A minibinder for probable nicotinate-nucleotide adenylyltransferase

Our starting design was a helical minibinder of 66 residues, modelled against a probable nicotinate-nucleotide adenylyltransferase. Its second and third helices lay against the target, while its fourth helix and tail reached into a pocket. Every structure and outcome here came from prediction, with nothing measured at the bench.

The target: MKKIGLFGGTFDPPHNGHLLMANEVRFQVGLDEIWFIPNHKPPHKTDRKRADSRHRVKMVEAAIESNPHFRLELIEMEREGPSYTVDTVELLKKRHPEDEFFFMIGADMVEYLPKWHRIDDLLQMITFIGMKRPGYTGSTTYSLLFADVPAFDVSSTLIRQRIMQEKPVDYLLPKAVERYIKEHHLYES

The starting design: MFWRRYSREEIRRMPDDEKKALFYRALAELRRARAAGDREAARELKALVDFMAPQMGEELMRDFFD

Here is the predicted structure of the unmutated complex.
């Protein structure tokens, strides 16, 4: 039996903020592995400044390669269209019936959980982990775990904007991801 | 005050990437306003975040900090 944290995202590109948060959650909650789950979000046909799913997968693979506790999970890439979290979790539990799943979410988003598709079913299948940033003061009636993550105010949007503007991205994301971006001319103006 | 620049209708019409950027920026600024005790900014930013959250869907909400 493994305790597995699920980290869903676009990862366009993945960056050191993602890796830092995943590592903190694993340590603080006592998880065995973190599975990065890139969503199936095809770029809008007119949005040439976004990476397609094949590139996002390769970048996540490069970003996590050196960490033996991080895995790439492609389950949402295997389905057409947007994924509801409950559907993803149902499939993962069928494939891994002896493992325990936890779902990572920003603590600021916990108050919107009642609006999620089949949230009551989802809550029976996983435990949410709210990632608290400094200054978070919210509360909830849901039974959740929490992790305190350091502030790291870097986003994929910032990184894409810097690359488009020919500005440096050193230390914002792993070198392997930066090399991949350069080799494939991703996010260039 | 970037959160005062846009009407609700302008926000509804934003492309998804612009909505996402505005939403995450508003969340960051809400956190800062709360830490600074700026109750007026926090109230306005909370109203914006609550207005935008239904339009983002759960897939974006779990896309933690972009």
């Amino acid at each position: 039996m493994k305790k597995i944290g699920l980290f869903g995202g676009t990862f366009d590109p993945p960056h050191n903020g993602h890796l830092l948060m995943a590592n903190e959650v694993r340590f603080q909650v006592g998880l065995d592995e973190i599975w990065f789950i890139p969503n199936h979000k095809p770029p809008h046909k007119t949005d040439r400044k976004r990476a397609d799913s094949r590139h996002r997968v390769k970048m996540v693979e490069a970003a996590i390669e050196s960490n033996p506790h991080f895995r790439l999970e492609l389950i949402e890439m295997e389905r057409e269209g947007p994924s509801y979290t409950v559907d993803t979790v149902e499939l993962l539990k069928k494939r891994h019936p002896e493992d325990e799943f936890f779902f990572m979410i920003g603590a600021d988003m916990v108050e919107y959980l009642p609006k999620w598709h089949r949230i009551d079913d989802l809550l029976q299948m996983i435990t949410f982990i709210g990632m608290k940033r400094p200054g978070y003061t919210g509360s909830t009636t849901y039974s959740l775990l929490f992790a305190d993550v350091p502030a790291f105010d870097v986003s994929s949007t910032l990184i894409r904007q810097r690359i488009m503007q020919e500005k440096p991205v050193d230390y914002l994301l792993p070198k392997a991801v930066e090399r991949y971006i350069k080799e494939h001319h991703l996010y260039e103006s | 005050m970037f959160w005062r620049r846009y009407s609700r209708e302008e926000i509804r019409r934003m492309p998804d990437d612009e909505k996402k950027a505005l939403f995450y920026r508003a969340l960051a600024e809400l956190r800062r306003a709360r830490a600074a005790g700026d109750r007026e900014a926090a109230r306005e930013l909370k109203a914006l975040v609550d207005f935008m959250a239904p339009q983002m869907g759960e897939e974006l909400m779990r896309d933690f900090f972009d």

Binder F23, L27, V49, A53 and M61 covered a patch around target M109 and Y112. Binder E58 and R62 lay by target T85 and W116, and the tail ended at target S156 and T157. All mutations were in the binder, and each variant was compared with the parent sequence, meaning the best design up to that point.

1. We begin with F2W and M61P. F2 had no steady contact, while M61, in the fourth helix, rested on target M109 and Y112. Predicted binding was reduced. W2 also stayed clear, and P61 met target I105, M109 and W116 but not Y112. Proline lacks a backbone NH and may have strained the helix, though it was not tested alone.

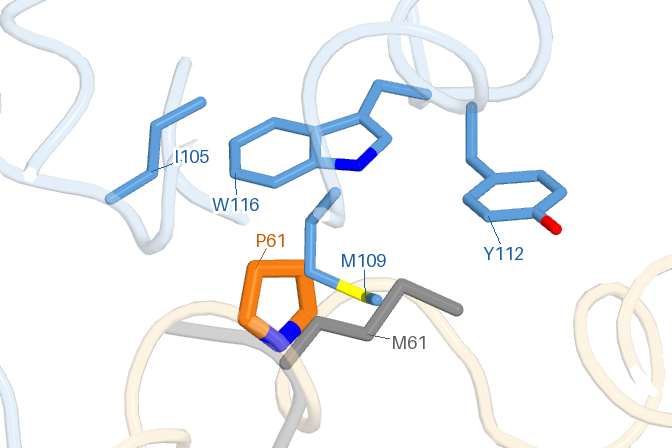
M61P near target I105, M109, Y112 and W116, with the old side chain gray, the new one orange and target residues blue. Only one of the repeated predictions is pictured each time, with dashes for its possible hydrogen bonds; the text counts only contacts that most of the models share.

2. Next came E58I and F65S. E58 had hydrogen-bonded to target T85 and the H117 backbone, and F65, in the tail, had leaned on target R133. Predicted affinity was far lower. I58 touched target Y84 and W116 without those bonds, and S65 only grazed its neighbors. Losing either the polar anchor or the aromatic bulk could have been responsible.

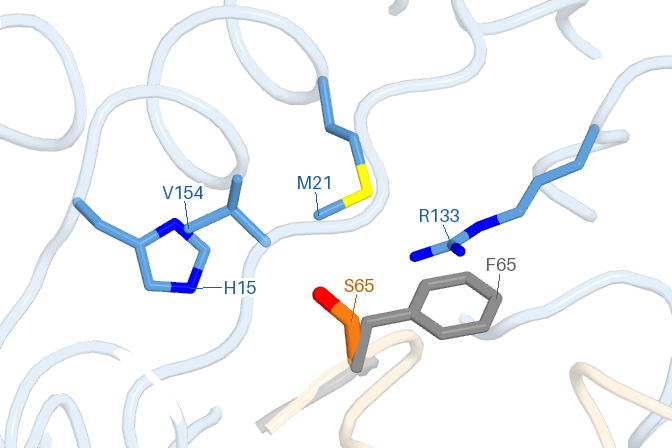
F65S with target H15, M21, R133 and V154.

3. R62Q replaced a fourth-helix arginine that formed a salt bridge with target E76, hydrogen-bonded to T85 and lay against F103 and W116. Predicted binding was essentially unchanged. Glutamine kept the T85 and F103 contacts, suggesting that the salt bridge was dispensable here.

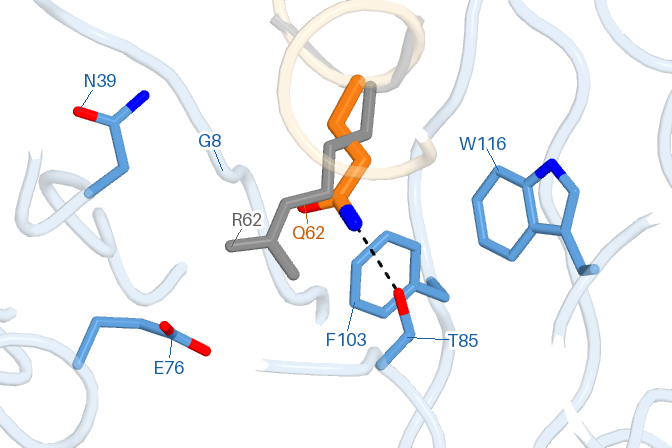
R62Q among target E76, T85, F103 and W116.

4. L27F enlarged a second-helix residue resting on target D108 and M109. The change made little difference to predicted affinity. The ring also reached target Y112, but some tail contacts disappeared, perhaps offsetting that gain.

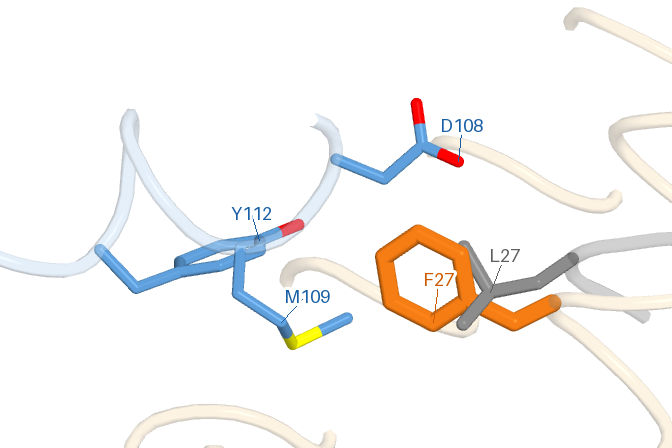
L27F beside target D108, M109 and Y112.

5. With R62K, we return to the arginine between target E76, T85, F103 and W116. Predicted binding held about level. Lysine kept all four partners, probably because it too carries a positive charge on a long, flexible chain.

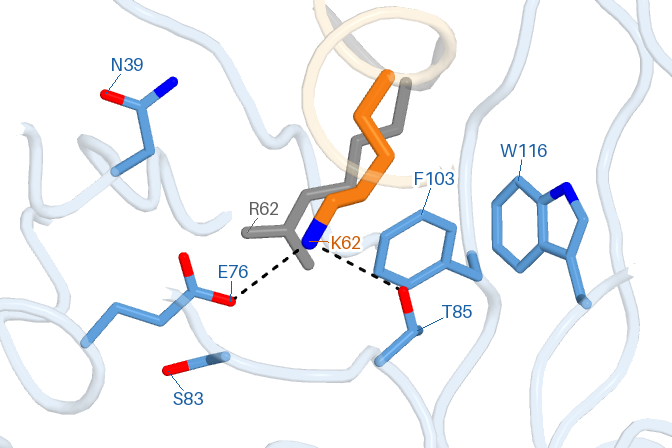
R62K with target E76, T85, F103 and W116.

6. D17W was paired with V49I. D17, in the second helix, had formed a salt bridge with target R50 near the like-charged D47, while V49, in the third, touched target Y112. Predicted affinity was much the same. W17 merely brushed target T46, and I49 stayed on Y112. Losing an attraction and a repulsion together may have evened out.

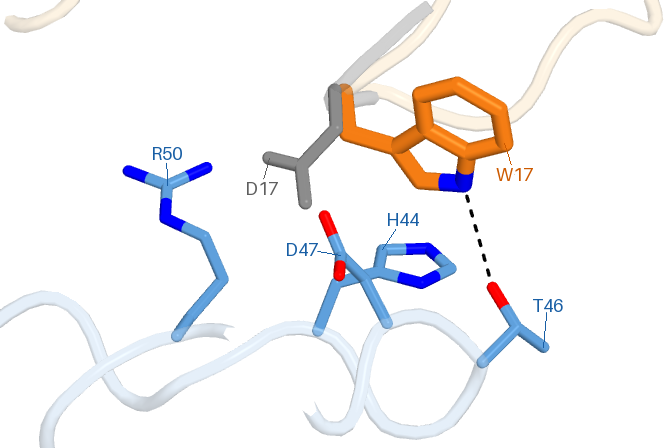
D17W near target T46, D47 and R50.

7. This variant combined A35L and F64E. A35, in the second helix, had no steady partner, and F64, in the tail, lay against target M21, G106 and M131. Predicted binding improved, and both mutations entered the parent sequence. L35 reached target P134 and G135. E64 formed a salt bridge with target R133 despite the nearby D108, while binder F65 took over the G106 and M131 contacts. The added nonpolar contact and the rearranged tail could each have helped.

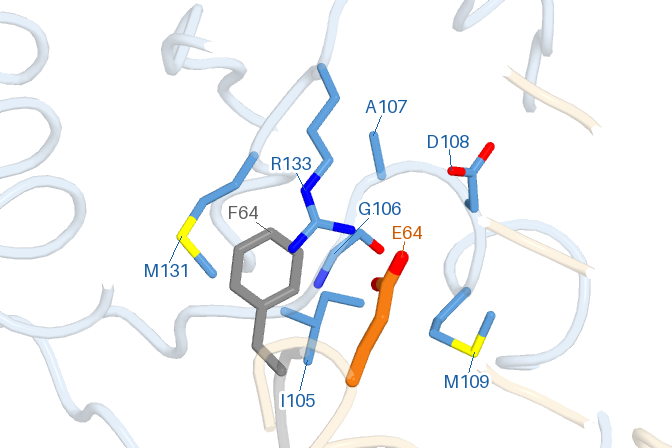
F64E among target G106, D108, M109, M131 and R133.

8. M61S shortened the methionine, which by now touched target M109, Y112 and W116. Predicted affinity was lower. Serine scarcely reached M109, so this hydrophobic patch probably needed a larger nonpolar side chain to cover it.

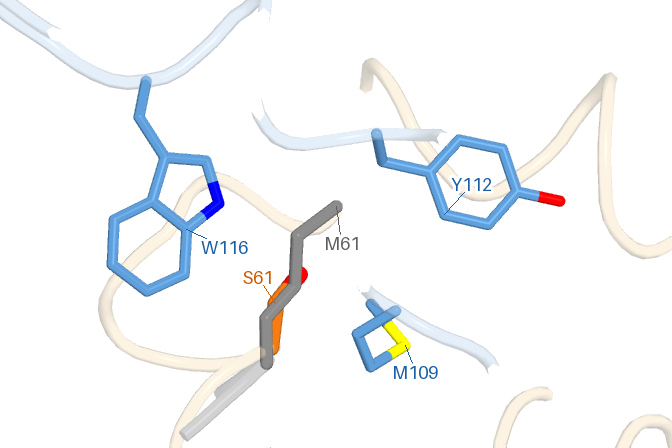
M61S facing target M109, Y112 and W116.

9. D63L and D66L replaced both tail aspartates. D63 had hydrogen-bonded to target T10, and D66 to target T157 and, through its backbone, H15. The pair reduced predicted binding. L63 made only glancing contacts, while L66 kept the H15 bond but turned to target R133. Leucine side chains cannot hydrogen-bond, which likely suited the threonine sites poorly.

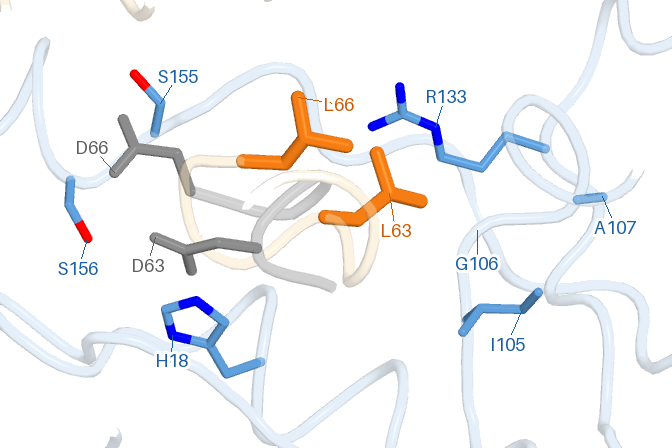
D63L and D66L with target I105, G106, R133 and S156.

10. L60S changed a fourth-helix residue with no steady target contact. Predicted affinity was higher, and S60 was carried forward. Serine found no steady partner either, but binder R34 gained a hydrogen bond to target T137, and binder D66 regained contacts with target S155 and S156. The effect was presumably indirect, and the contacts did not reveal how it arose.

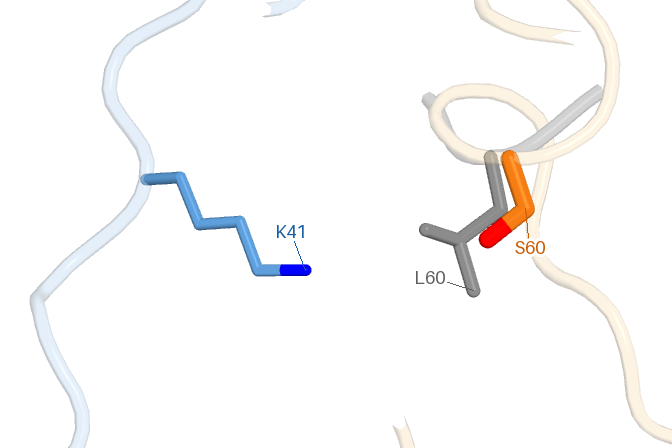
L60S with target K41.

11. Then came R31L with D66T. R31, in the second helix, had formed a salt bridge with target D108 and lain along R133 and G135, while D66 engaged target H15 and S155 through T157. Predicted binding declined. L31 kept the packing without the bridge, and T66 held only T157, through its backbone. Either loss of polar contacts could have mattered.

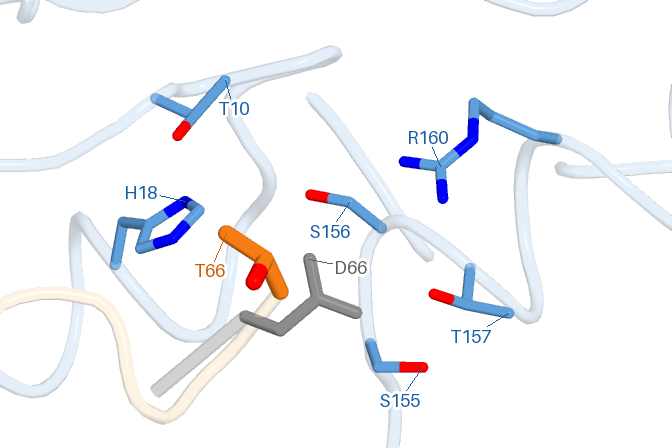
D66T near target S155, S156, T157 and R160.

12. R34E reversed a second-helix charge, and E64F restored the original phenylalanine. R34 had hydrogen-bonded to target T137, and E64 had paired with target R133. This variant had lower predicted affinity. E34 hardly touched the target, while F64 lay against target G106, D108, M109 and R133. That packing apparently could not make up for the two lost polar links.

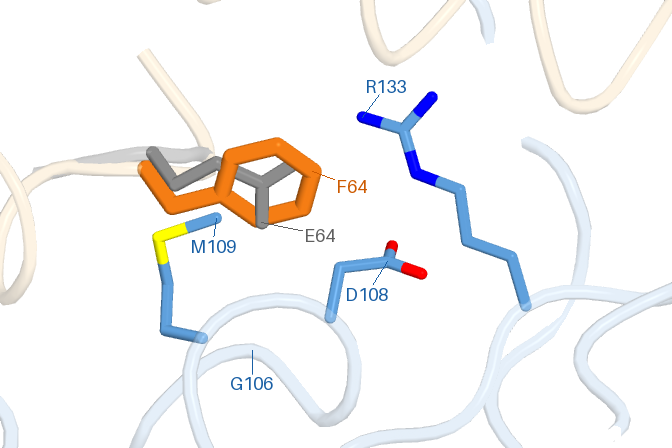
E64F beside target G106, D108, M109 and R133.

13. K20R was combined with R31L. K20, in the second helix, sat near the like-charged target K41, and R31 paired with target D108. Predicted binding was reduced. R20 kept the repulsion, and L31 touched only target R133. Binder R34 switched to D108 and gave up target T137. Both variants containing R31L had now fared worse, hinting that the arginine mattered, though neither isolated it.

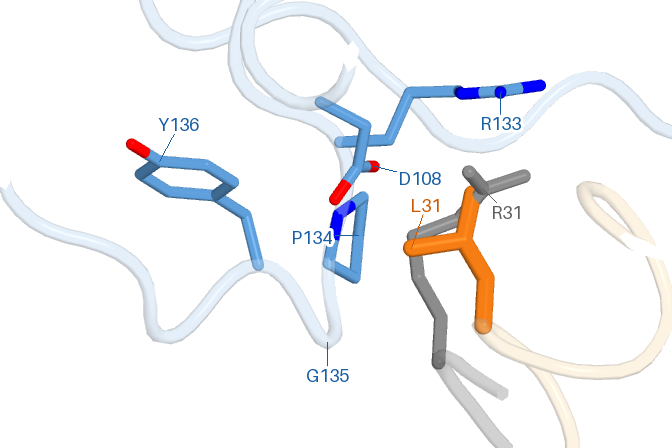
R31L with target D108, R133 and G135.

14. Here the mutations were R32K and A53P. R32, in the second helix, had formed a salt bridge with target D153, and A53, in the third, rested on target Y112. Predicted affinity fell sharply. K32 barely reached D153. P53 touched target Y112 and K115, but binder M61 lost target M109 and Y112. Proline may have distorted the helix, with the lost bridge possibly adding to the cost.

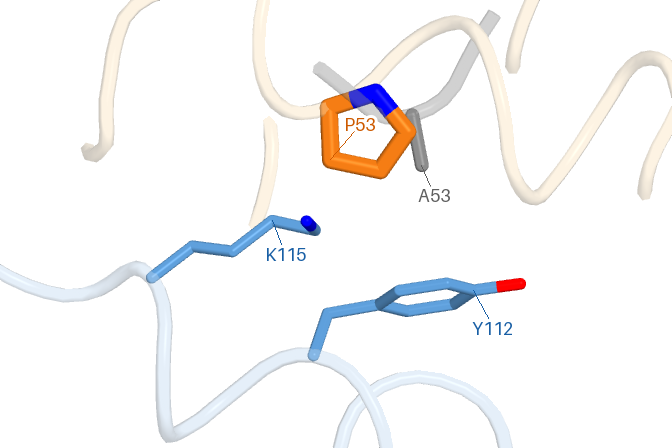
A53P against target Y112 and K115.

15. L27F returned alongside K46M. L27 lay on target D108 and M109, and K46, in the third helix, formed a salt bridge with target E111. Predicted binding was improved, and both mutations were kept. F27 added target Y112, M46 had no steady contact, and binder Y24 and F65 gained target M109 and F7, respectively. Fuller aromatic packing may have helped, but L27F alone had been neutral in an earlier parent sequence, so the credit remained uncertain.

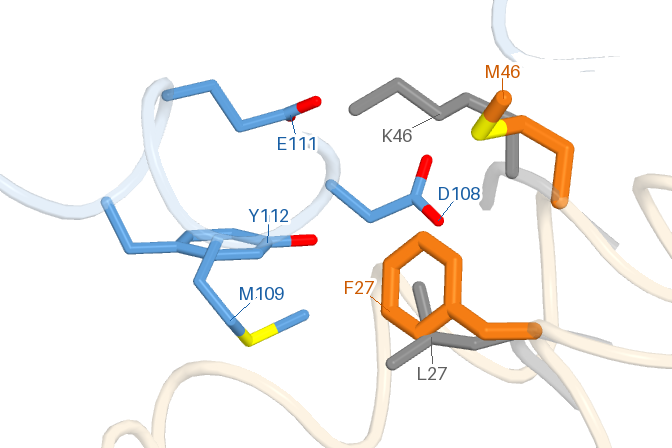
L27F and K46M with target D108, M109, E111 and Y112.

16. R62H revisited the arginine that met target E76, T85, F103 and W116. Predicted binding was greatly reduced. Histidine kept all but the E76 salt bridge. Glutamine had lost that bridge harmlessly in an earlier parent sequence, so its loss was an incomplete explanation. The short, rigid ring may have fitted poorly where flexible chains were tolerated.

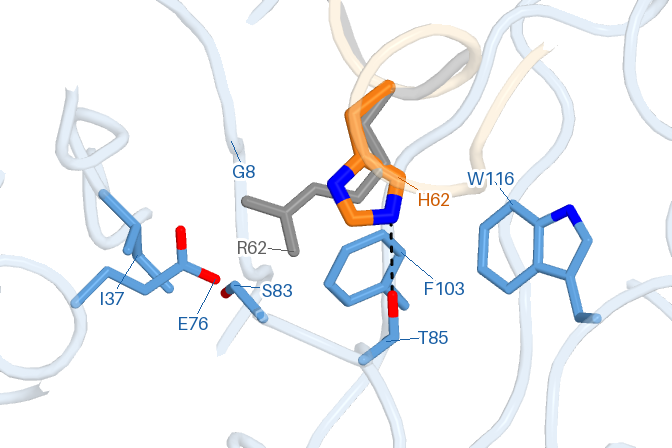
R62H among target E76, T85, F103 and W116.

17. E59Q neutralized a fourth-helix glutamate that hydrogen-bonded to target N39 near the like-charged E76. Predicted affinity stayed about the same, and the parent sequence was retained. Glutamine kept the N39 bond and added one to the target S83 backbone, suggesting that charge mattered little here.

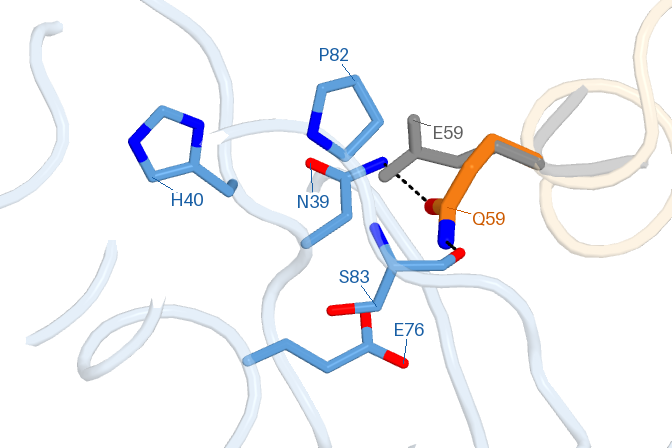
E59Q near target N39, E76 and S83.

The best design was therefore variant 15, carrying L27F, A35L, K46M, L60S and F64E. Its interface was modelled with confidence, and its predicted binding was far better than that of the starting design.

The final sequence: MFWRRYSREEIRRMPDDEKKALFYRAFAELRRARLAGDREAARELMALVDFMAPQMGEESMRDEFD

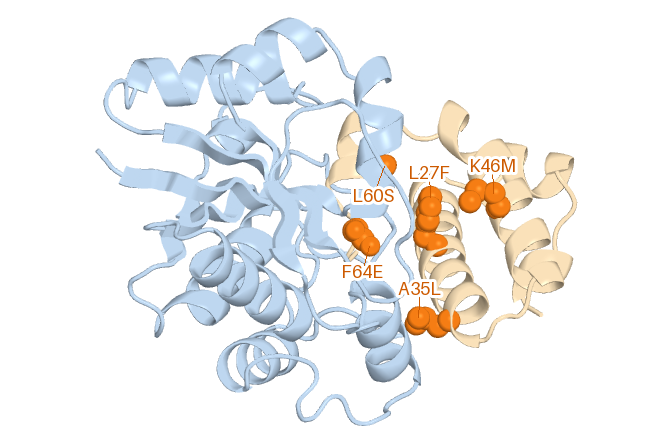
The final complex, with the target pale blue, the binder pale orange and side chains differing from the start as orange spheres.

So what did this target want? The predictions favored nonpolar cover over target M109 and Y112, most clearly from binder M61, with F23, Y24, F27 and A53 around it. At binder position 62, they accepted a long, flexible side chain bonding to target T85, charged or not. They also favored serine over leucine at binder position 60, away from direct contact.

On the evidence of paired mutations, the preferred binder had E58 hydrogen-bonding to target T85 and H117, aspartates at 63 and 66 by target T10 and T157, and aromatic F65 against target F7, M21 and M131. It set E64 opposite target R133, R31 and R32 opposite target D108 and D153, R34 by target T137, and L35 on target P134. The predictions argued against serine at binder position 61 and histidine at 62 and, less directly, against helix prolines or stripping the tail of its aspartates and aromatic ring.